# Side-chain recognition between a minibinder and a monooxygenase reductase

The target was the reductase component of 3-hydroxy-9,10-secoandrosta-1,3,5(10)-triene-9,17-dione monooxygenase, from Chloroflexota.

Target sequence: MPVDQQVLRAAMRQWSTGVTVVTTLHNGVLGGMTVSSFTSVSLEPPTVLVCLNKDTFAHHLVSQSGIYAISMLAQGQEALSQRFAGFDPTVTDRFEGISFNTAETGCPLLPGAVVWLDCVVVNSIQTGTHTIFLGEVIFAQTNPDLAPLVYHNRKYHTLVEVG

Starting minibinder: DPEERLLDFFFVEFSERYLDKRGGDLSTFVRHLAAKLSPESREVLEALAAYVEENYPGATAFGKVVLAKRRFRAYLRRRRAARRQ

Backbone model:
């Protein structure tokens, strides 16, 4: 018997994550979506993954382009997180007014992030509602003086060093 | 390096064709670029294309071009450094 969805949702709210924005480009069209479903897979080969809902525009674009970038957000970028999560229905172009850079793939690297990764999709695994996109990292840059943005229990947090 | 600049120029043109309509694939990229390169560079680019096809079967055609371009650029930079010795 599968677990009740409300029970699983409540459990997942207790899992603390960083906040990332997945971006991509296909045929001149930009896409981007805030996700917490990012993880590092291995260093050799340098591999990460993101999980995207099959019903989202970002999923469609990444499936076609075979590329994506990750911007790991910093403390103070809560508004950027909400913008790419779609919380402001008046925003029709999430990239409007944002001066972003690129590295190898052309995918947007959002300004002010703690980390940028630029990736080529090397495999994908379809589940019921989501696809896992395995990406080989071909560019990485860190801004180590910035504190990361943390998400837990539907709220944004910062880190407190304990050791 | 003149070949590195040619690579960057050709990658832009390939990307425009890919974005414009049908896009190319790795064999199309290699065929067009290799004809403009030295015999040594052509041999290396052809070997890289074979390597990418064998090791990245799950990548898109555009992803394979990106992977090949990155590796070939690294080769050109190492060759330039060695020739300055």

All structures were computer models, and every effect on binding was predicted from them rather than measured.

## Binder position 19 and the fourth helix

The first mutant changed binder leucine 19 to glycine, phenylalanine 62 to methionine and leucine 67 to valine; relative to its parent, the starting design, predicted binding deteriorated sharply. Leu19 had rested against target Asn27, Phe62 against target Ile67, and Leu67 against target Val120. The mutant could not be placed reliably, so lost packing was only a plausible explanation.

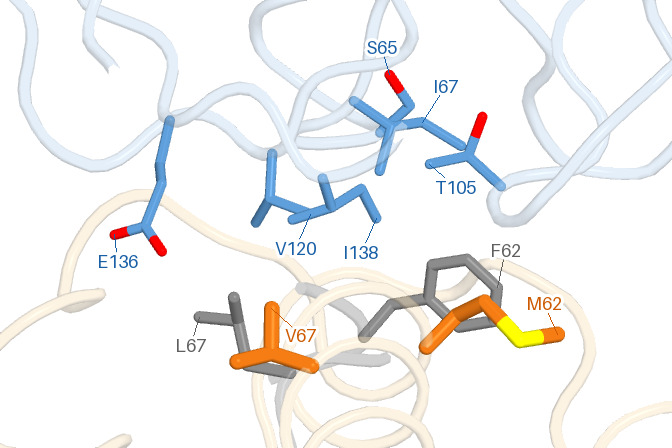
Phenylalanine 62 to methionine and leucine 67 to valine near target Ile67 and Val120, with old side chains gray, new ones orange and target residues blue. Dashes in these pictures mark polar contacts in a single prediction; some don't hold up in repeat predictions, and the text doesn't count them.

Against the parent, the mutant with leucine 19 to glutamate, alanine 59 to arginine and glycine 63 to aspartate lost heavily on predicted affinity. Ala59 and Gly63 had grazed the target's Val120 to Val122 strand. No dependable pose emerged, but charges beside these valines may have been costly to strip of water.

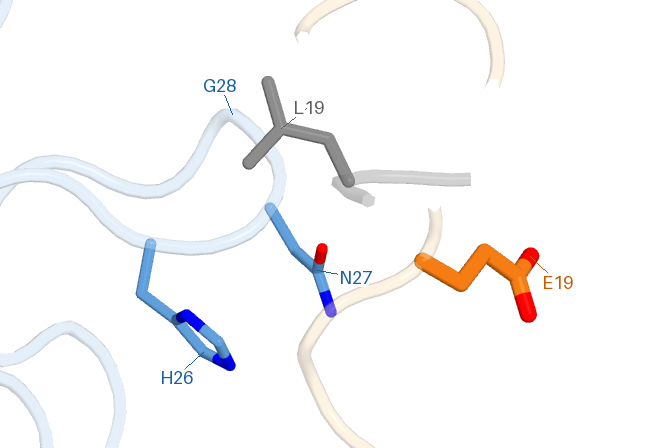
Leucine 19 to glutamate, overlaid on the parent's pose near target His26 and Asn27.

After leucine 19 to lysine, phenylalanine 62 to valine, arginine 71 to threonine and arginine 73 to methionine, the binder showed a loss in predicted affinity. Its placement was uncertain, but neutral side chains could not reproduce the salt bridges from Arg71 to target Glu136 and from Arg73 to target Glu104.

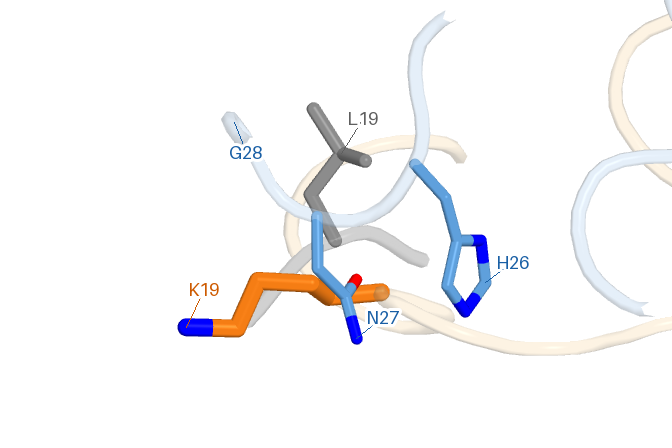
Leucine 19 to lysine, overlaid on the parent's pose near target His26 and Asn27.

## The target's valine strand and Glu104

Changing phenylalanine 11 to tyrosine, serine 15 to threonine and glycine 58 to asparagine left the modelled hold on the target tighter. Phe11 had lacked a steady partner, whereas Tyr11, with its added hydroxyl, hydrogen-bonded to the backbone of target Glu104. Gly58 had only brushed the strand, whereas Asn58 lay against target Asn123 and hydrogen-bonded to it. Position 15 remained without lasting contact, and binder Lys69 gained a salt bridge to Glu104. No edit could be credited alone, and this mutant became the parent.

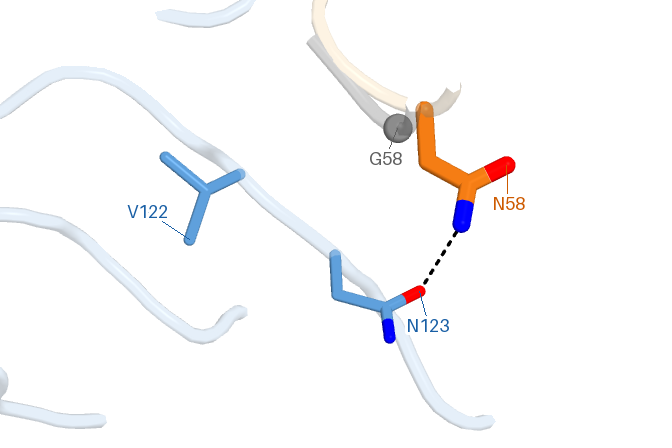
Glycine 58 to asparagine beside target Val122 and Asn123.

With tyrosine 56 to histidine, asparagine 58 to phenylalanine and phenylalanine 62 to valine, computed binding deteriorated greatly. Tyr56 had covered target Val122 and hydrogen-bonded to target Glu136, suiting a spot where nonpolar and charged surfaces met. The new pose was unresolved, though smaller side chains at 56 and 62 may have covered less nonpolar surface.

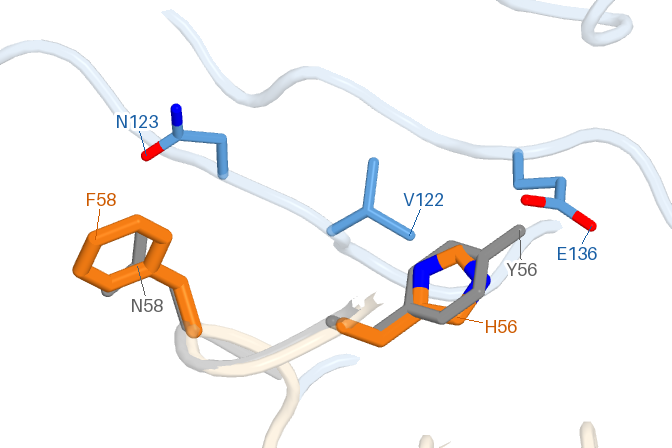
Tyrosine 56 to histidine and asparagine 58 to phenylalanine near target Val122, Asn123 and Glu136.

The mutant carrying tyrosine 11 to alanine, tyrosine 56 to phenylalanine and leucine 67 to proline lost to the parent by a wide margin on predicted affinity. It lacked the hydroxyls directed at target Glu104 and Glu136 and had no convincing pose. Proline, which cannot donate a backbone hydrogen bond, may also have distorted the fourth helix.

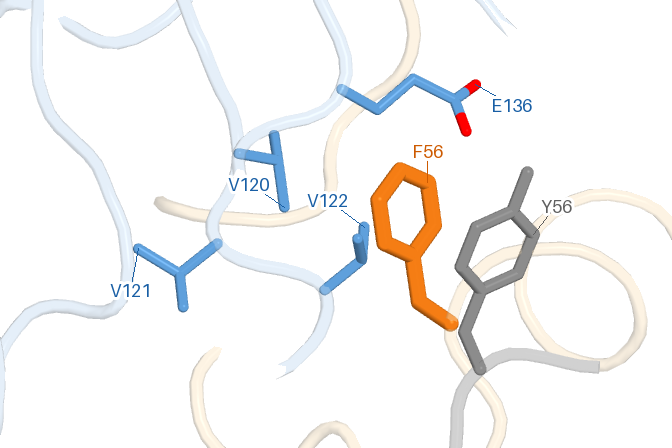
Tyrosine 56 to phenylalanine, overlaid on the parent's pose near target Val122 and Glu136.

After tyrosine 18 to histidine, alanine 59 to phenylalanine and arginine 70 to methionine, the binder showed a large loss in expected affinity. Tyr18 and Ala59 had touched the target only lightly, while Arg70 had leaned on target Ile138 and hydrogen-bonded to its backbone. Crowding at 59 was one possible cause, with no reliable model to confirm it.

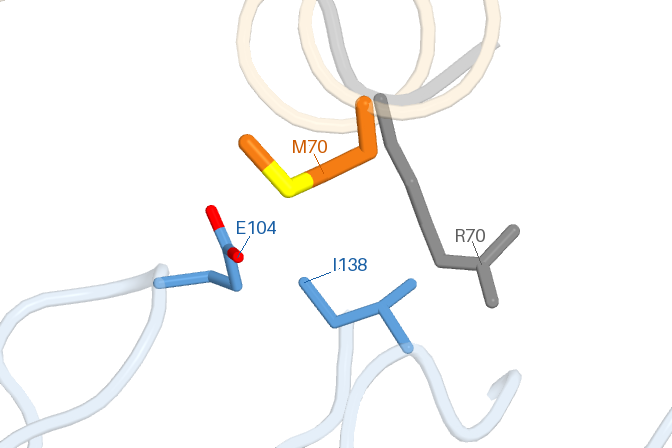
Arginine 70 to methionine, overlaid on the parent's pose near target Glu104 and Ile138.

Changing asparagine 58 to phenylalanine, leucine 67 to isoleucine and arginine 73 to lysine left the predicted hold about as it was, and the parent was retained. Phe58 still met target Asn123, without the hydrogen bond, and binder Ile67 kept the contact with target Val120. Position 73 had no steady partner in either design. The bond from Asn58 thus seemed dispensable or compensated, and the earlier loss involving Phe58 more likely arose at 56 or 62.

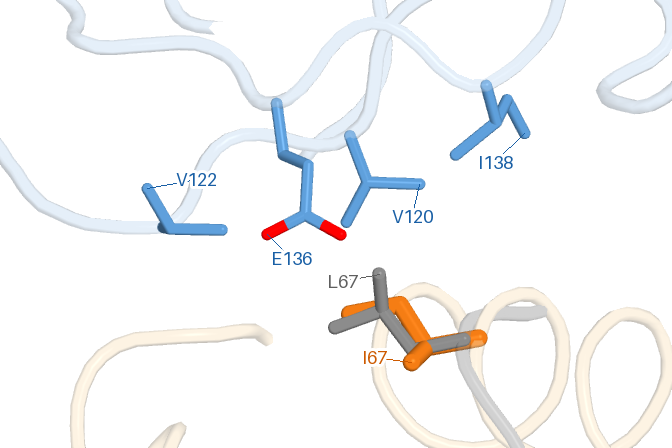
Leucine 67 to isoleucine beside target Val120, Val122 and Ile138.

With tyrosine 18 to glutamine, glycine 63 to tyrosine and arginine 73 to histidine, modelled binding deteriorated severely. Gly63 had sat just within reach of target Val120. Although the mutant's position was uncertain, a ring there may have prevented the helix from approaching the strand.

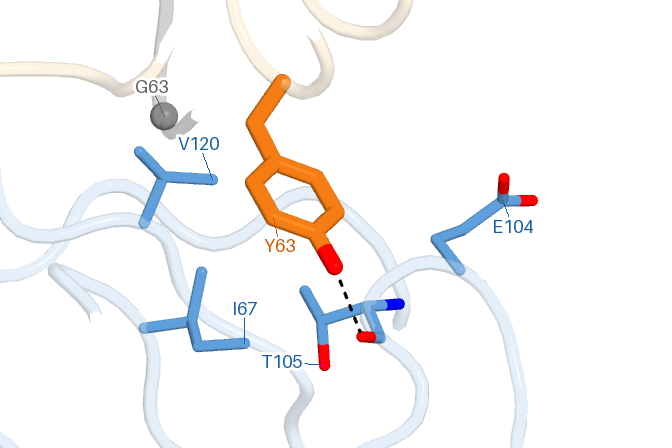
Glycine 63 to tyrosine near target Ile67, Thr105 and Val120.

## The target loops at Gly66 and Asn27, and the neighbouring strands

Against the parent, the mutant with asparagine 58 to aspartate, threonine 60 to aspartate and leucine 67 to isoleucine lost heavily on computed affinity. Thr60 had hydrogen-bonded to the backbone of target Ser65 and nestled against target Gly66. No pose was secure, but isoleucine had been tolerated before, so suspicion fell on the aspartates, whose charged side chains cannot donate hydrogen bonds.

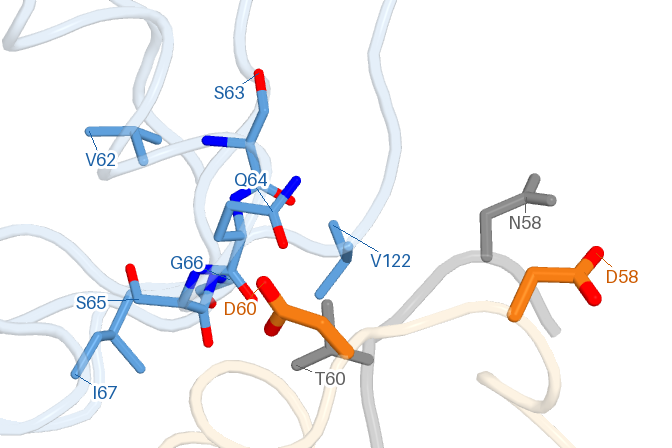
Threonine 60 and asparagine 58 to aspartate, overlaid on the parent's pose near target Ser65, Gly66 and Val122.

After leucine 19 to asparagine, lysine 21 to tyrosine and leucine 67 to tyrosine, predicted affinity fell far below the parent's. Leu19 had skimmed the target's Asn27 loop, and Lys21 had lain against Asn27 itself. Tyrosine may have been too large for the place of Leu67 on target Val120, though the modelling gave no clear arrangement.

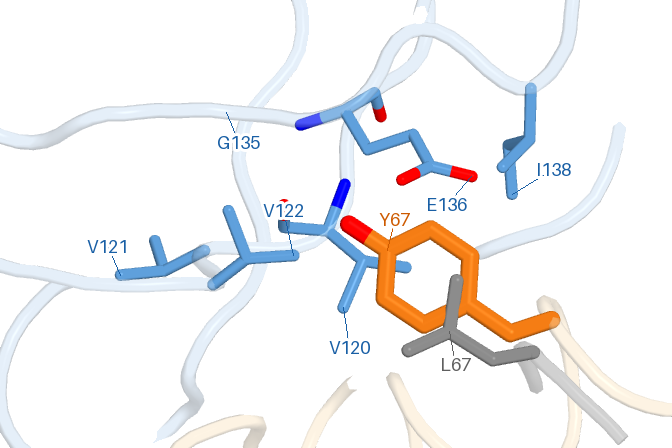
Leucine 67 to tyrosine, overlaid on the parent's pose near target Val120, Glu136 and Ile138.

Changing tyrosine 18 to isoleucine, tyrosine 56 to phenylalanine and arginine 73 to methionine left the predicted hold looser. Of the replaced residues, only Tyr56 had been firmly engaged. This suggested a role for its hydroxyl's bond to target Glu136, but the edit was not isolated and the pose was doubtful.

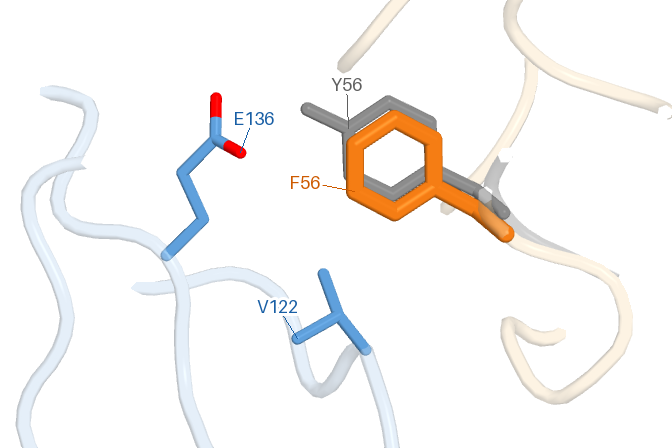
Tyrosine 56 to phenylalanine beside target Val122 and Glu136.

With tyrosine 11 to asparagine, lysine 21 to serine and alanine 59 to lysine, computed binding deteriorated steeply. The shorter residues may have failed to reach target Glu104 and Asn27, although no trustworthy pose showed this. Lysine at 59, like arginine and phenylalanine before it, also added bulk beside target Val121 and Val122.

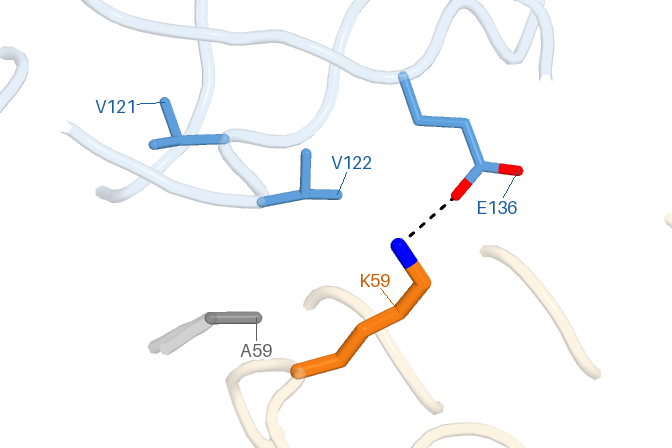
Alanine 59 to lysine near target Val121, Val122 and Glu136.

The mutant combining valine 12 to lysine, leucine 19 to alanine, arginine 22 to proline and phenylalanine 62 to arginine won on predicted affinity and became the parent. Arg62 preserved the packing on target Ile67 and added a hydrogen bond to the backbone of target Thr105, as suited a hydrocarbon stem with a polar tip. Lys12, Ala19 and Pro22 made no lasting contacts, but binder Asp20 now settled against target His26 and Asn27, bonding to the latter's backbone. The flanking edits may have reshaped this binder loop, although their share of the gain was unknown.

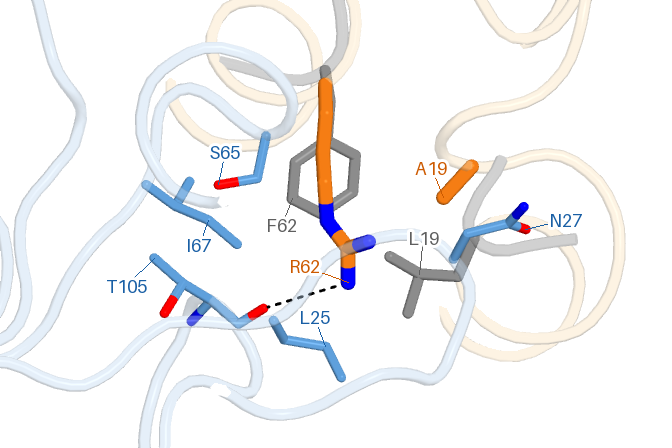
Phenylalanine 62 to arginine and leucine 19 to alanine, with target Asn27, Ile67 and Thr105.

After aspartate 20 to asparagine, lysine 21 to glutamine and tyrosine 56 to leucine, the binder showed a large loss in modelled affinity. Asp20 and Lys21 had both hydrogen-bonded to target Asn27. Whether the amides could substitute was unclear without a settled pose, but leucine could not bond to target Glu136 as Tyr56 had.

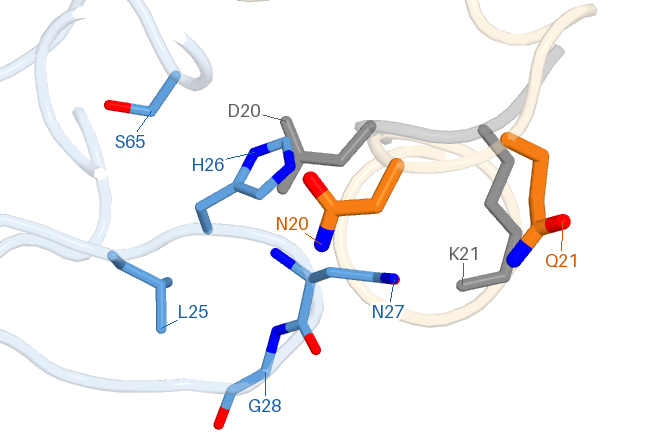
Aspartate 20 to asparagine and lysine 21 to glutamine, overlaid on the parent's pose near target His26 and Asn27.

Changing aspartate 20 to threonine, threonine 60 to arginine and glycine 63 to leucine left the expected hold much looser. Besides replacing the partner of target His26, the edits put large side chains where Thr60 and Gly63 had approached target Ser65 and Val120. Crowding was plausible, though the geometry remained undetermined.

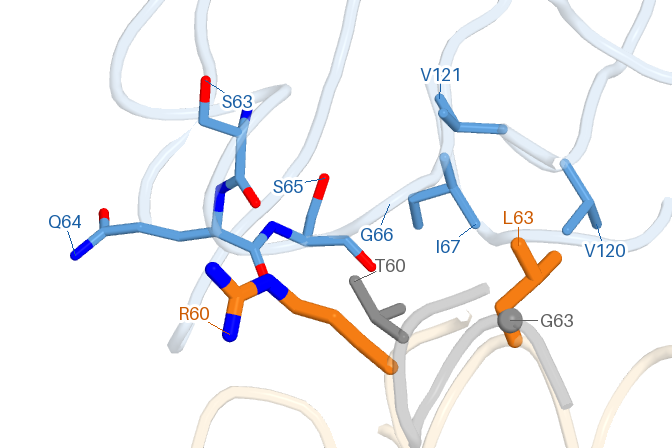
Threonine 60 to arginine and glycine 63 to leucine, overlaid on the parent's pose near target Ser65, Gly66 and Val120.

## Between target Glu104 and Ile138

With glutamate 3 to aspartate, glutamate 43 to arginine and arginine 70 to isoleucine, predicted binding improved, and the mutant became the parent. Ile70 gave up arginine's hydrogen bond to the backbone of target Ile138 but fitted against both Ile138 and Glu104. Binder Lys69 gained a bond to the Glu104 backbone, while Arg71 and Arg73 recovered their original salt bridges to target Glu136 and Glu104. A compact, neutral residue may have let these charged neighbours settle. Positions 3 and 43 had no steady contacts, but indirect contributions could not be excluded.

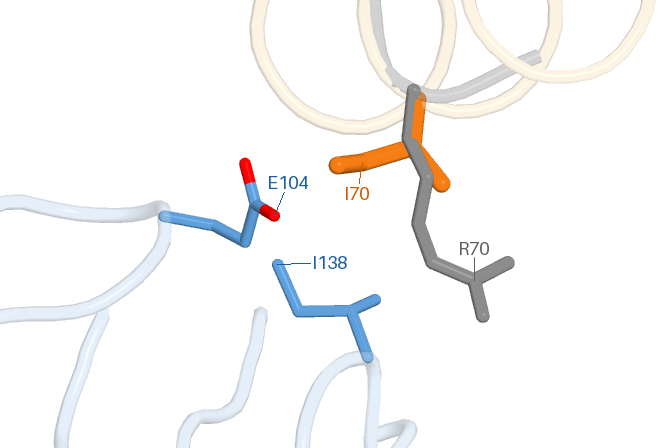
Arginine 70 to isoleucine beside target Glu104 and Ile138.

Against that parent, the mutant with aspartate 20 to arginine, leucine 67 to tryptophan, lysine 69 to arginine and isoleucine 70 to asparagine lost heavily on predicted affinity. It reversed a charge beside target His26, added bulk at target Val120 and altered the partners of target Glu104 and Ile138. No credible pose was available to distinguish these effects.

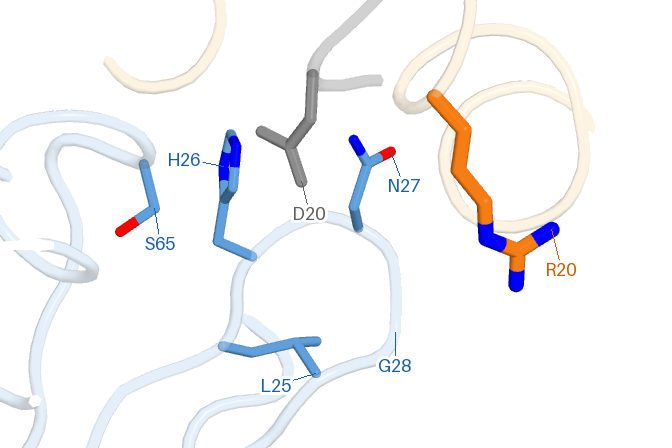
Aspartate 20 to arginine, overlaid on the parent's pose near target His26 and Asn27.

## The interface as a whole

The best design carried Asp3, Tyr11, Lys12, Thr15, Ala19, Pro22, Arg43, Asn58, Arg62 and Ile70, and was predicted to bind far better than the start. Its interface was modelled with confidence, and in it Arg62 retained its packing but not its bond to target Thr105.

Final sequence: DPDERLLDFFYKEFTERYADKPGGDLSTFVRHLAAKLSPESRRVLEALAAYVEENYPNATARGKVVLAKIRFRAYLRRRRAARRQ

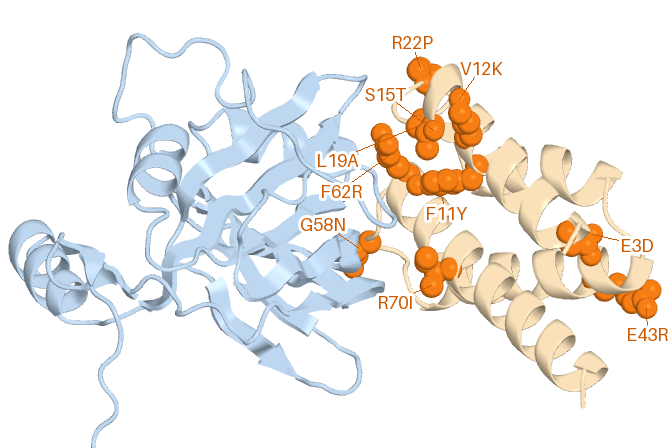
The final complex, with the target pale blue, the binder pale orange and side chains that differ from the start as orange spheres.

The predictions favored a centre of moderately sized aliphatic residues: binder Val66 and leucine or isoleucine 67 on target Val120, and Ile70 on target Ile138. Beside these, they favored Tyr56, with a ring for target Val122 and a hydroxyl for target Glu136, and a long side chain such as arginine at 62 across target Ile67.

Around that centre, they favored positive residues at binder positions 69, 71 and 73 facing target Glu104 and Glu136, and hydrogen bonds from Tyr11, Asp20 and Thr60 to the target backbone. Binder Lys21 engaged target Asn27, while position 58 appeared to accept asparagine or phenylalanine against target Asn123.

They disfavored mutants with larger residues at 59 or 63, a charge at 60, an aromatic ring or proline at 67, or a replacement for Tyr11, Asp20 or Tyr56. Because every mutant combined several edits, each of these preferences remained an inference.